Mutating an antibody Fv against an HTH domain-containing protein

Our target was an HTH domain-containing protein from Bacteroidota, with this sequence: MSNNSISKLDYLNQLIRTKATGSPERLAKKMAVCKRSVFSYLDILRELGAKIAYDQYKKTYYYEEAGTFNFKFQKES

We began with this antibody Fv, numbered sequentially along each chain: VH: EVQLVESGPGLVQPSQSLSITCTVSGFSLTSYDVHWVRQSPGKGLEWLGVIYKNGDTNYNAAFISRLSITKDNSKSQVFFKMNSLQPNDTAVYYCDRADTKDYVLDYWGQGTLVTVSA VL: DVLMTQSPLSLPVSLGDQASISCRSSQTLYLLNDGNYLEWYLQKPGQSPKLLIYKGSNRYYGVPDRFSGSGSGTDFTLKISRVEAEDLGVYYCFQDFLSPSTFGGGTKLEIK

Every structure and every effect on binding here came from computation, not experiment.

The first design carried light Ser101→Gln, in CDR-L3, where the serine only grazed target Cys34. Predicted affinity increased, and this became the parent sequence. The glutamine also just grazed Cys34, but light Tyr37 now packed against that cysteine and light Lys55 against target Arg36, so the benefit may have been indirect.

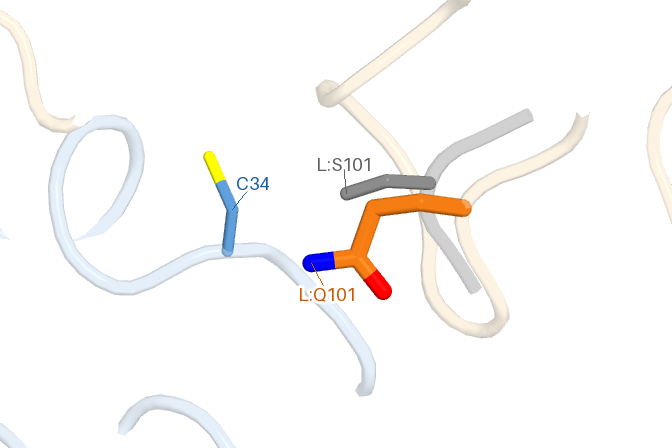
Light Ser101→Gln beside target Cys34, with the old side chain gray, the new one orange and target residues blue. Only one of the repeated predictions is pictured each time, with dashes for its possible hydrogen bonds; some don't hold up in repeat predictions, and the text doesn't count them.

Next came light Asp34→Tyr, Tyr37→Phe and Phe97→Tyr. In CDR-L1, Asp34 had formed a salt bridge with target Arg36, and both it and Tyr37 had hydrogen-bonded to target Ser40. Phe97, in CDR-L3, had rested on target Ser37 and Tyr41. Predicted affinity decreased sharply. The new tyrosines at light 34 and 97 hydrogen-bonded to target Glu47 and Tyr41, respectively, which perhaps could not repay the lost salt bridge and Ser40 bonds.

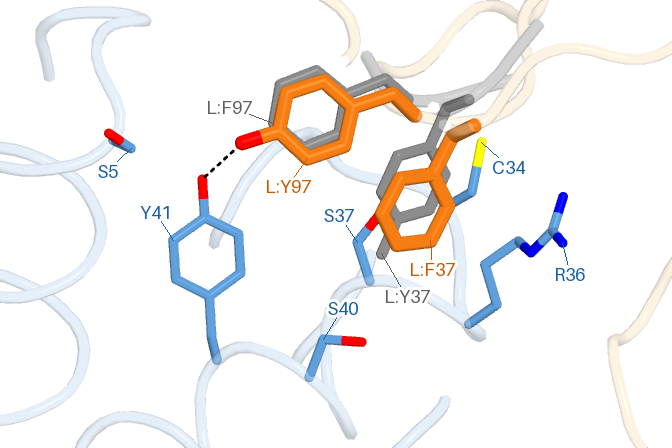
Light Phe97→Tyr and Tyr37→Phe near target Arg36, Ser37, Ser40 and Tyr41.

Another design combined heavy Tyr52→Asn with light Leu31→Tyr and Ser99→Asn. Tyr52, in CDR-H2, had lain against target Glu25 and Lys35, and Leu31, in CDR-L1, against target Ser40, Tyr41 and Ile44. Ser99 had shared a backbone hydrogen bond with target Ala32. The result was a large decrease in predicted affinity. The complex could not be modelled reliably, leaving no new contacts to explain it.

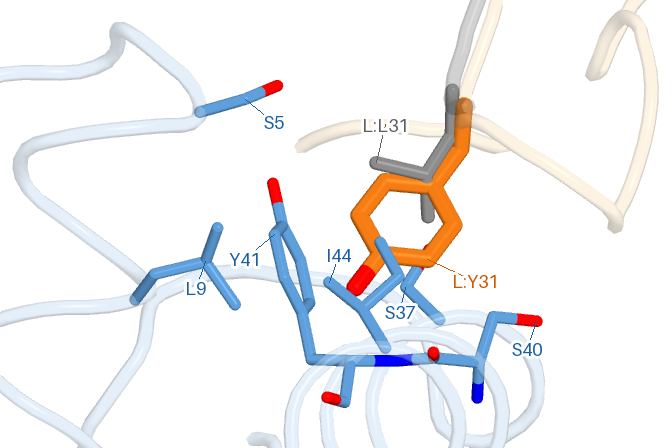
Light Leu31→Tyr, overlaid on the parent pose, near target Ser40, Tyr41 and Ile44.

What about heavy Asp56→Glu and Tyr103→Trp with light Leu31→Phe? Asp56 had paired with target Arg26, Tyr103 in CDR-H3 had covered target Lys35, Arg36 and Phe39, and Leu31 had sat further along that helix. Predicted affinity fell steeply. All three replacements kept those partners, so the contacts offered little explanation, though the extra bulk may have strained the fit.

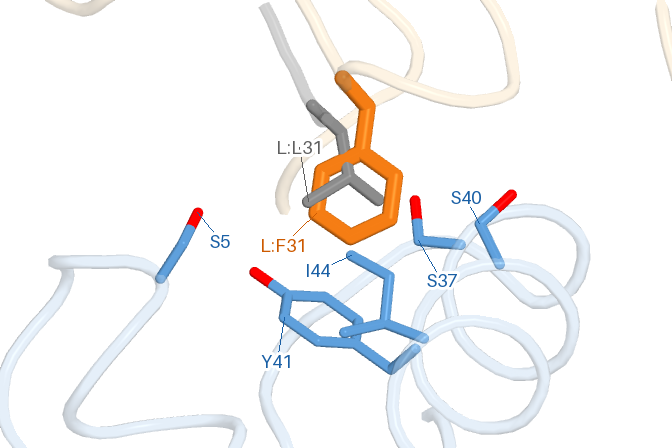
Light Leu31→Phe among target Ser40, Tyr41 and Ile44.

Light Leu98→Asp changed a CDR-L3 residue that only brushed target Lys8, Ala32 and Val33. This one mutation greatly decreased predicted affinity, and no dependable pose emerged. Possibly the site was too sheltered from water for a carboxylate.

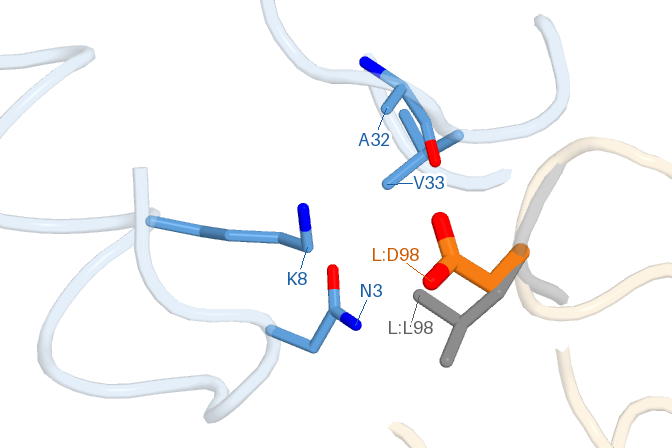
Light Leu98→Asp, overlaid on the parent pose, near target Lys8, Ala32 and Val33.

Heavy Tyr52→Phe then came with light Tyr37→Phe and Phe97→Leu. Tyr52 had packed against target Glu25 and Lys35, Tyr37 had bonded to target Ser40, and Phe97 had touched target Ser37 and Tyr41. Predicted affinity decreased. Heavy Phe52 preserved its packing, but light Phe37 lacked the hydrogen bond, and light Leu97 held on only through backbone bonds. Light Asp34 also lost its bridge to target Arg36. Any of these losses could have contributed.

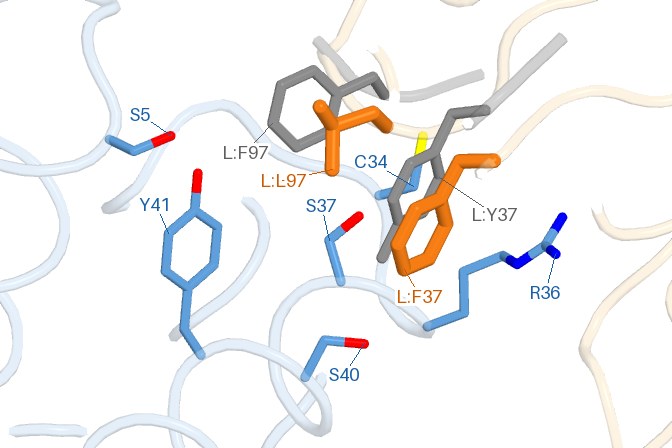
Light Phe97→Leu and Tyr37→Phe near target Cys34, Ser37, Ser40 and Tyr41.

Now consider heavy Asp102→Gln with light Asp34→Lys and Ser99→Phe. Asp102 had skimmed target Arg36, Asp34 had engaged target Arg36 and Ser40, and Ser99 had lain on target Ala32. Predicted affinity increased, and all three mutations entered the parent sequence.

Light Lys34 stretched along target Ser40, Asp43 and Ile44 to form a salt bridge with Glu47, and a long, positive side chain plausibly suited that acidic part of the helix. Light Phe99 kept the backbone bond and covered target Ala32 and Val33, while heavy Gln102 made a backbone hydrogen bond with target Arg36. Elsewhere, light Gln27 bonded to target Asn3. We could not credit any one mutation.

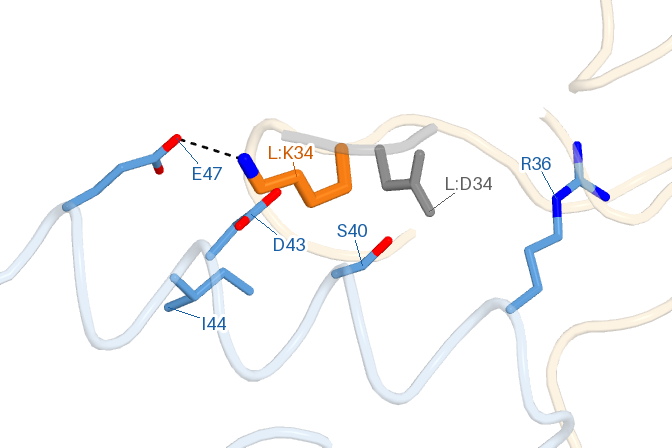
Light Asp34→Lys with target Arg36, Ser40, Asp43, Ile44 and Glu47.

Light Asp96→Val replaced a CDR-L3 aspartate that packed against target Arg36 and formed a salt bridge with it. Predicted affinity dropped far below that of the parent sequence. No trustworthy pose resulted, but valine presumably deprived the arginine of an important countercharge.

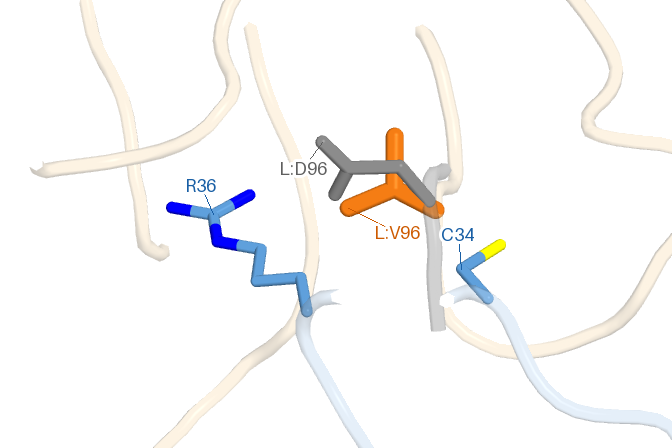
Light Asp96→Val, overlaid on the parent pose, beside target Cys34 and Arg36.

Heavy Tyr52→Lys and light Leu31→Ile altered the ring on target Glu25 and Lys35 and the leucine on target Ser40, Tyr41 and Ile44. Together they decreased predicted affinity severely, and the placement of the Fv became uncertain. Lysine might have been repelled by target Lys35, although the isoleucine could also have mattered.

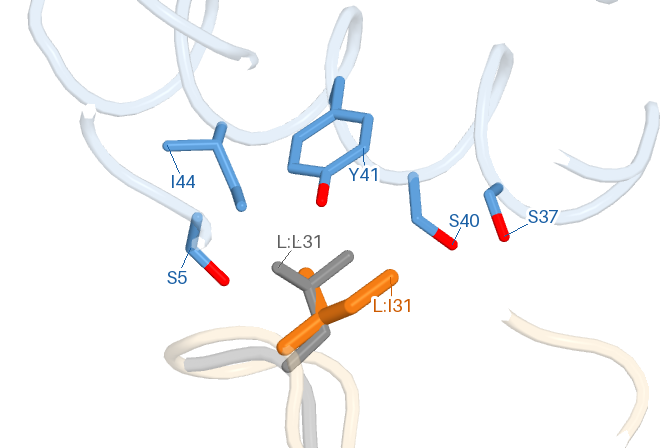
Light Leu31→Ile near target Ser40, Tyr41 and Ile44.

Heavy Tyr103→Glu put an acid where a ring had spanned target Lys35, Arg36 and Phe39. Predicted affinity went down. The glutamate touched only Arg36 and formed no salt bridge, suggesting that broad packing served better here than negative charge, despite the two basic neighbors.

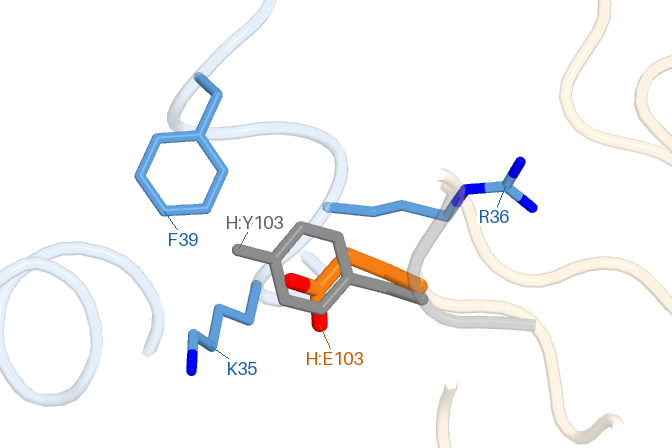
Heavy Tyr103→Glu against target Lys35, Arg36 and Phe39.

With light Asp96→Tyr, we returned to the salt bridge with target Arg36. There was a steep decrease in predicted affinity, with no reliable structure to inspect. A ring can stack against arginine, but here it apparently could not stand in for a small, charged side chain.

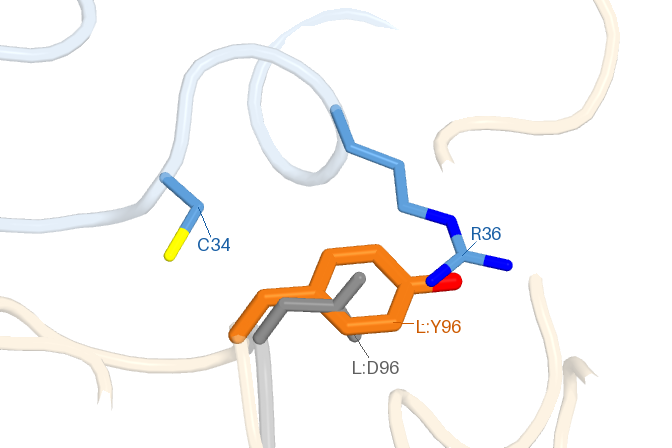
Light Asp96→Tyr, overlaid on the parent pose, beside target Cys34 and Arg36.

The next design paired heavy Tyr52→Phe, facing target Glu25 and Lys35, with light Leu31→Val, facing target Ser40, Tyr41 and Ile44. Predicted affinity decreased. Phenylalanine again kept both partners, whereas the shorter valine lost Tyr41 and scarcely reached the other two. Light Lys34 gained a bridge to target Asp43, and light Gln27 lost its bond to target Asn3. Thinner packing at light 31 was a likely contributor, though the missing hydroxyl at heavy 52 could not be excluded.

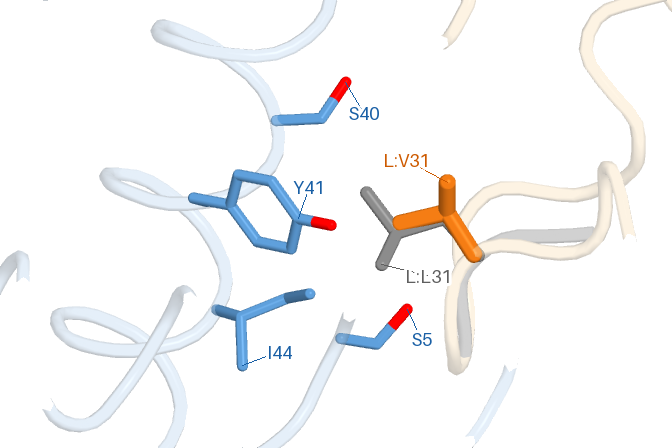
Light Leu31→Val near target Ser40, Tyr41 and Ile44.

Heavy Tyr52→Asn and Asp56→Ser arrived with light Tyr37→Arg. Tyr52 had covered target Glu25 and Lys35, Asp56 had bridged to target Arg26, and Tyr37 had contacted target Arg36 and Ser40. Predicted affinity plunged, and the pose was unresolved. Lost packing, a lost salt bridge and a positive charge beside Arg36 were all possible causes.

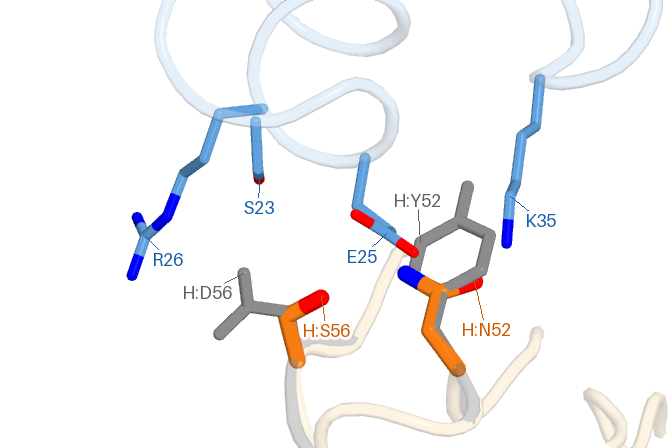
Heavy Tyr52→Asn and Asp56→Ser, overlaid on the parent pose, near target Glu25, Arg26 and Lys35.

Heavy Tyr52→Arg, on its own, exchanged the ring lying against target Glu25 and Lys35. Predicted affinity decreased greatly, and the Fv could not be placed with confidence. Designs with asparagine or lysine here had behaved similarly, while those with phenylalanine had kept a pose, so an aromatic ring probably helped seat the heavy chain.

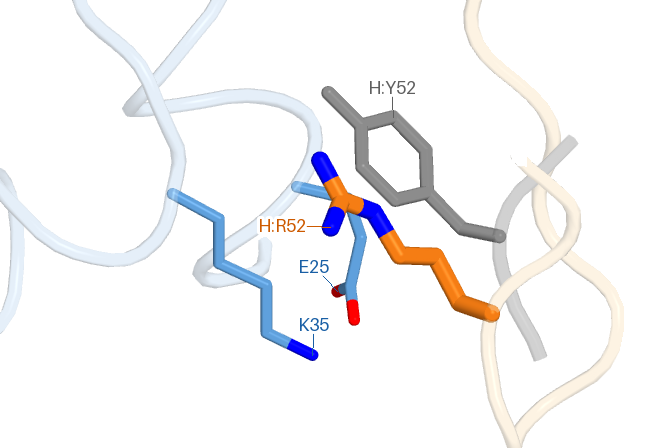
Heavy Tyr52→Arg beside target Glu25 and Lys35.

Then came heavy Tyr52→Lys with light Asp96→Asn, changing that same ring and the aspartate paired with target Arg36. A large decrease in predicted affinity followed, without a credible pose. Asparagine kept roughly the shape of aspartate but not its charge. That may have hurt, but we could not separate it from losing the ring.

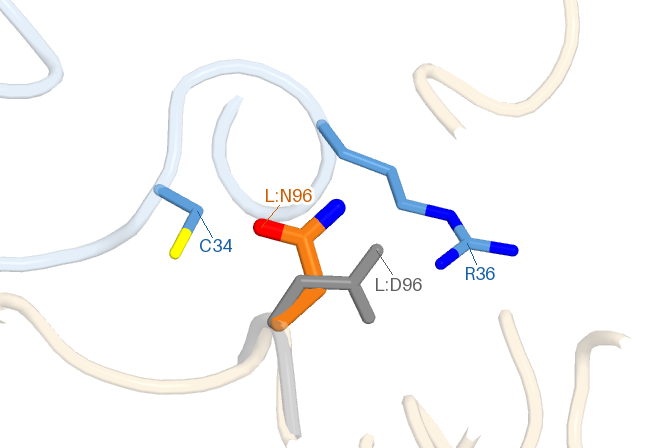
Light Asp96→Asn, overlaid on the parent pose, beside target Cys34 and Arg36.

Heavy Tyr52→Arg, at target Glu25 and Lys35, was also combined with light Leu98→Phe, whose leucine by now rested on target Asn3. Predicted affinity fell drastically, and the binding geometry was uncertain. Since the arginine alone had caused a large decrease, we learned little about the phenylalanine.

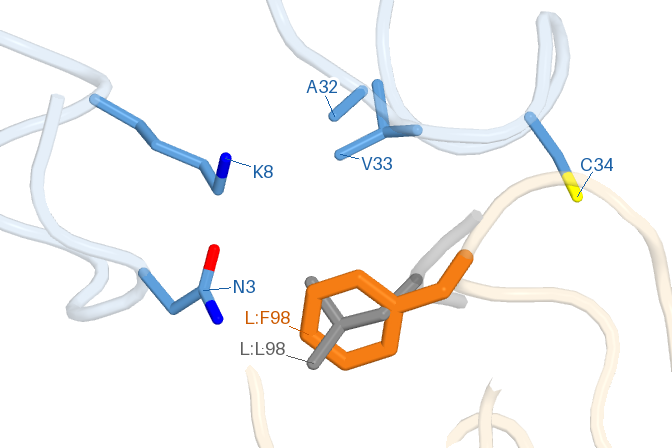
Light Leu98→Phe, overlaid on the parent pose, near target Asn3, Lys8 and Val33.

Light Leu31→Ile and Leu98→Asp replaced the leucine on target Ser40, Tyr41 and Ile44 and the one on target Asn3. This design showed a sharp decrease in predicted affinity. Ile31 packed only against target Ser37 and Ser40, Asp98 made merely glancing contacts, and light Phe97 lost its packing on target Ser37 and Tyr41. The hydrophobic contact with the helix seemed to have loosened, and the aspartate had already been costly by itself.

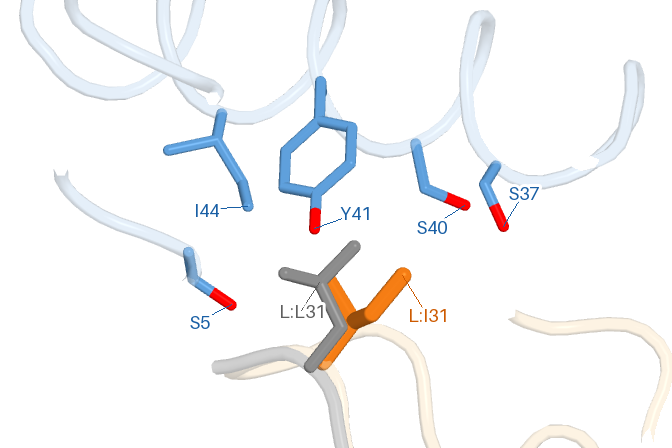
Light Leu31→Ile among target Ser37, Ser40, Tyr41 and Ile44.

Heavy Lys53→Tyr was paired with light Tyr37→Phe. The CDR-H2 lysine had sat near the like charge of target Lys35, while the tyrosine had packed against target Arg36 and bonded to target Ser40. Predicted affinity increased, and both mutations were kept. Heavy Tyr53 only brushed target Glu25 and Lys35, and light Phe37 stayed on Arg36 without the hydrogen bond. Relief of charge repulsion was a plausible reason, although neither mutation was tried alone.

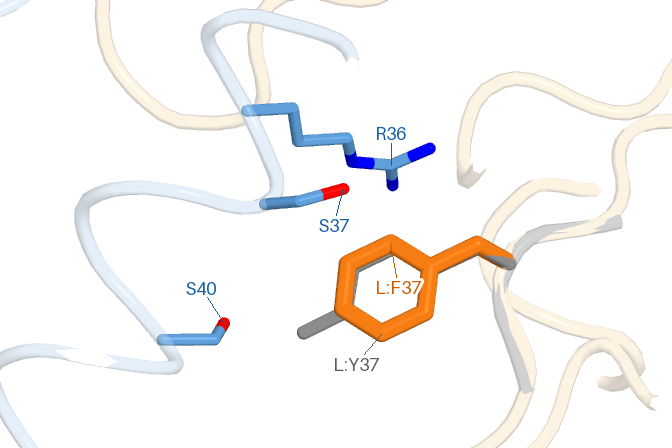
Light Tyr37→Phe beside target Arg36, Ser37 and Ser40.

That design was the best overall, with a confidently modelled interface and a large increase in predicted affinity over the start. It carried heavy Lys53→Tyr and Asp102→Gln, along with light Asp34→Lys, Tyr37→Phe, Ser99→Phe and Ser101→Gln.

Its sequence was: VH: EVQLVESGPGLVQPSQSLSITCTVSGFSLTSYDVHWVRQSPGKGLEWLGVIYYNGDTNYNAAFISRLSITKDNSKSQVFFKMNSLQPNDTAVYYCDRADTKQYVLDYWGQGTLVTVSA VL: DVLMTQSPLSLPVSLGDQASISCRSSQTLYLLNKGNFLEWYLQKPGQSPKLLIYKGSNRYYGVPDRFSGSGSGTDFTLKISRVEAEDLGVYYCFQDFLFPQTFGGGTKLEIK

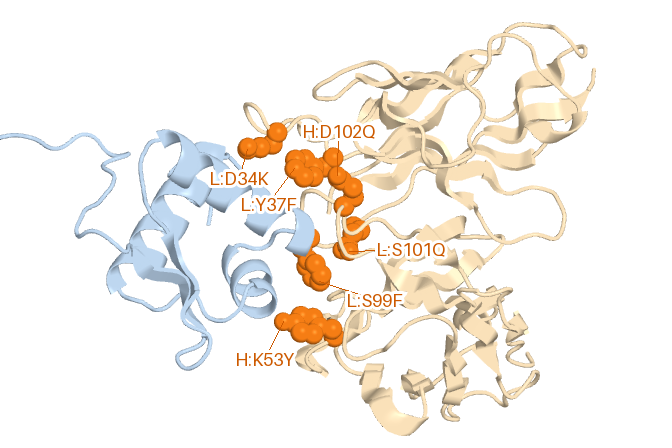
The whole final complex, with the target pale blue, the binder pale orange and side chains differing from the start as orange spheres.

So what did this target want from a binder? The predictions favored surrounding target Arg36 with acids and rings: light Asp96 and Glu39 for salt bridges, and heavy Tyr103 and light Phe37 for packing. They favored an aromatic at heavy 52, against target Glu25 and Lys35, with heavy Asp33 and Asp56 pairing with target Lys35 and Arg26. Along the helix from target Ser37 to Ile44, they preferred light Leu31 and Phe97, while the backbones of light 97 and 99 bonded to the target loop at Cys34 and Ala32. More tentatively, since these mutations came in groups, they favored a lysine at light 34 reaching target Glu47, a phenylalanine at light 99, and neutral residues at heavy 53 and 102.

The predictions argued most directly against a hydrophobic or aromatic residue at light 96, arginine at heavy 52, and an acid at light 98 or heavy 103. Every design that reshaped light Leu31 also lost predicted affinity, though always alongside other mutations. Overall, they favored charge where it had a definite partner, and closely fitting rings and leucines where the target offered a surface to pack against.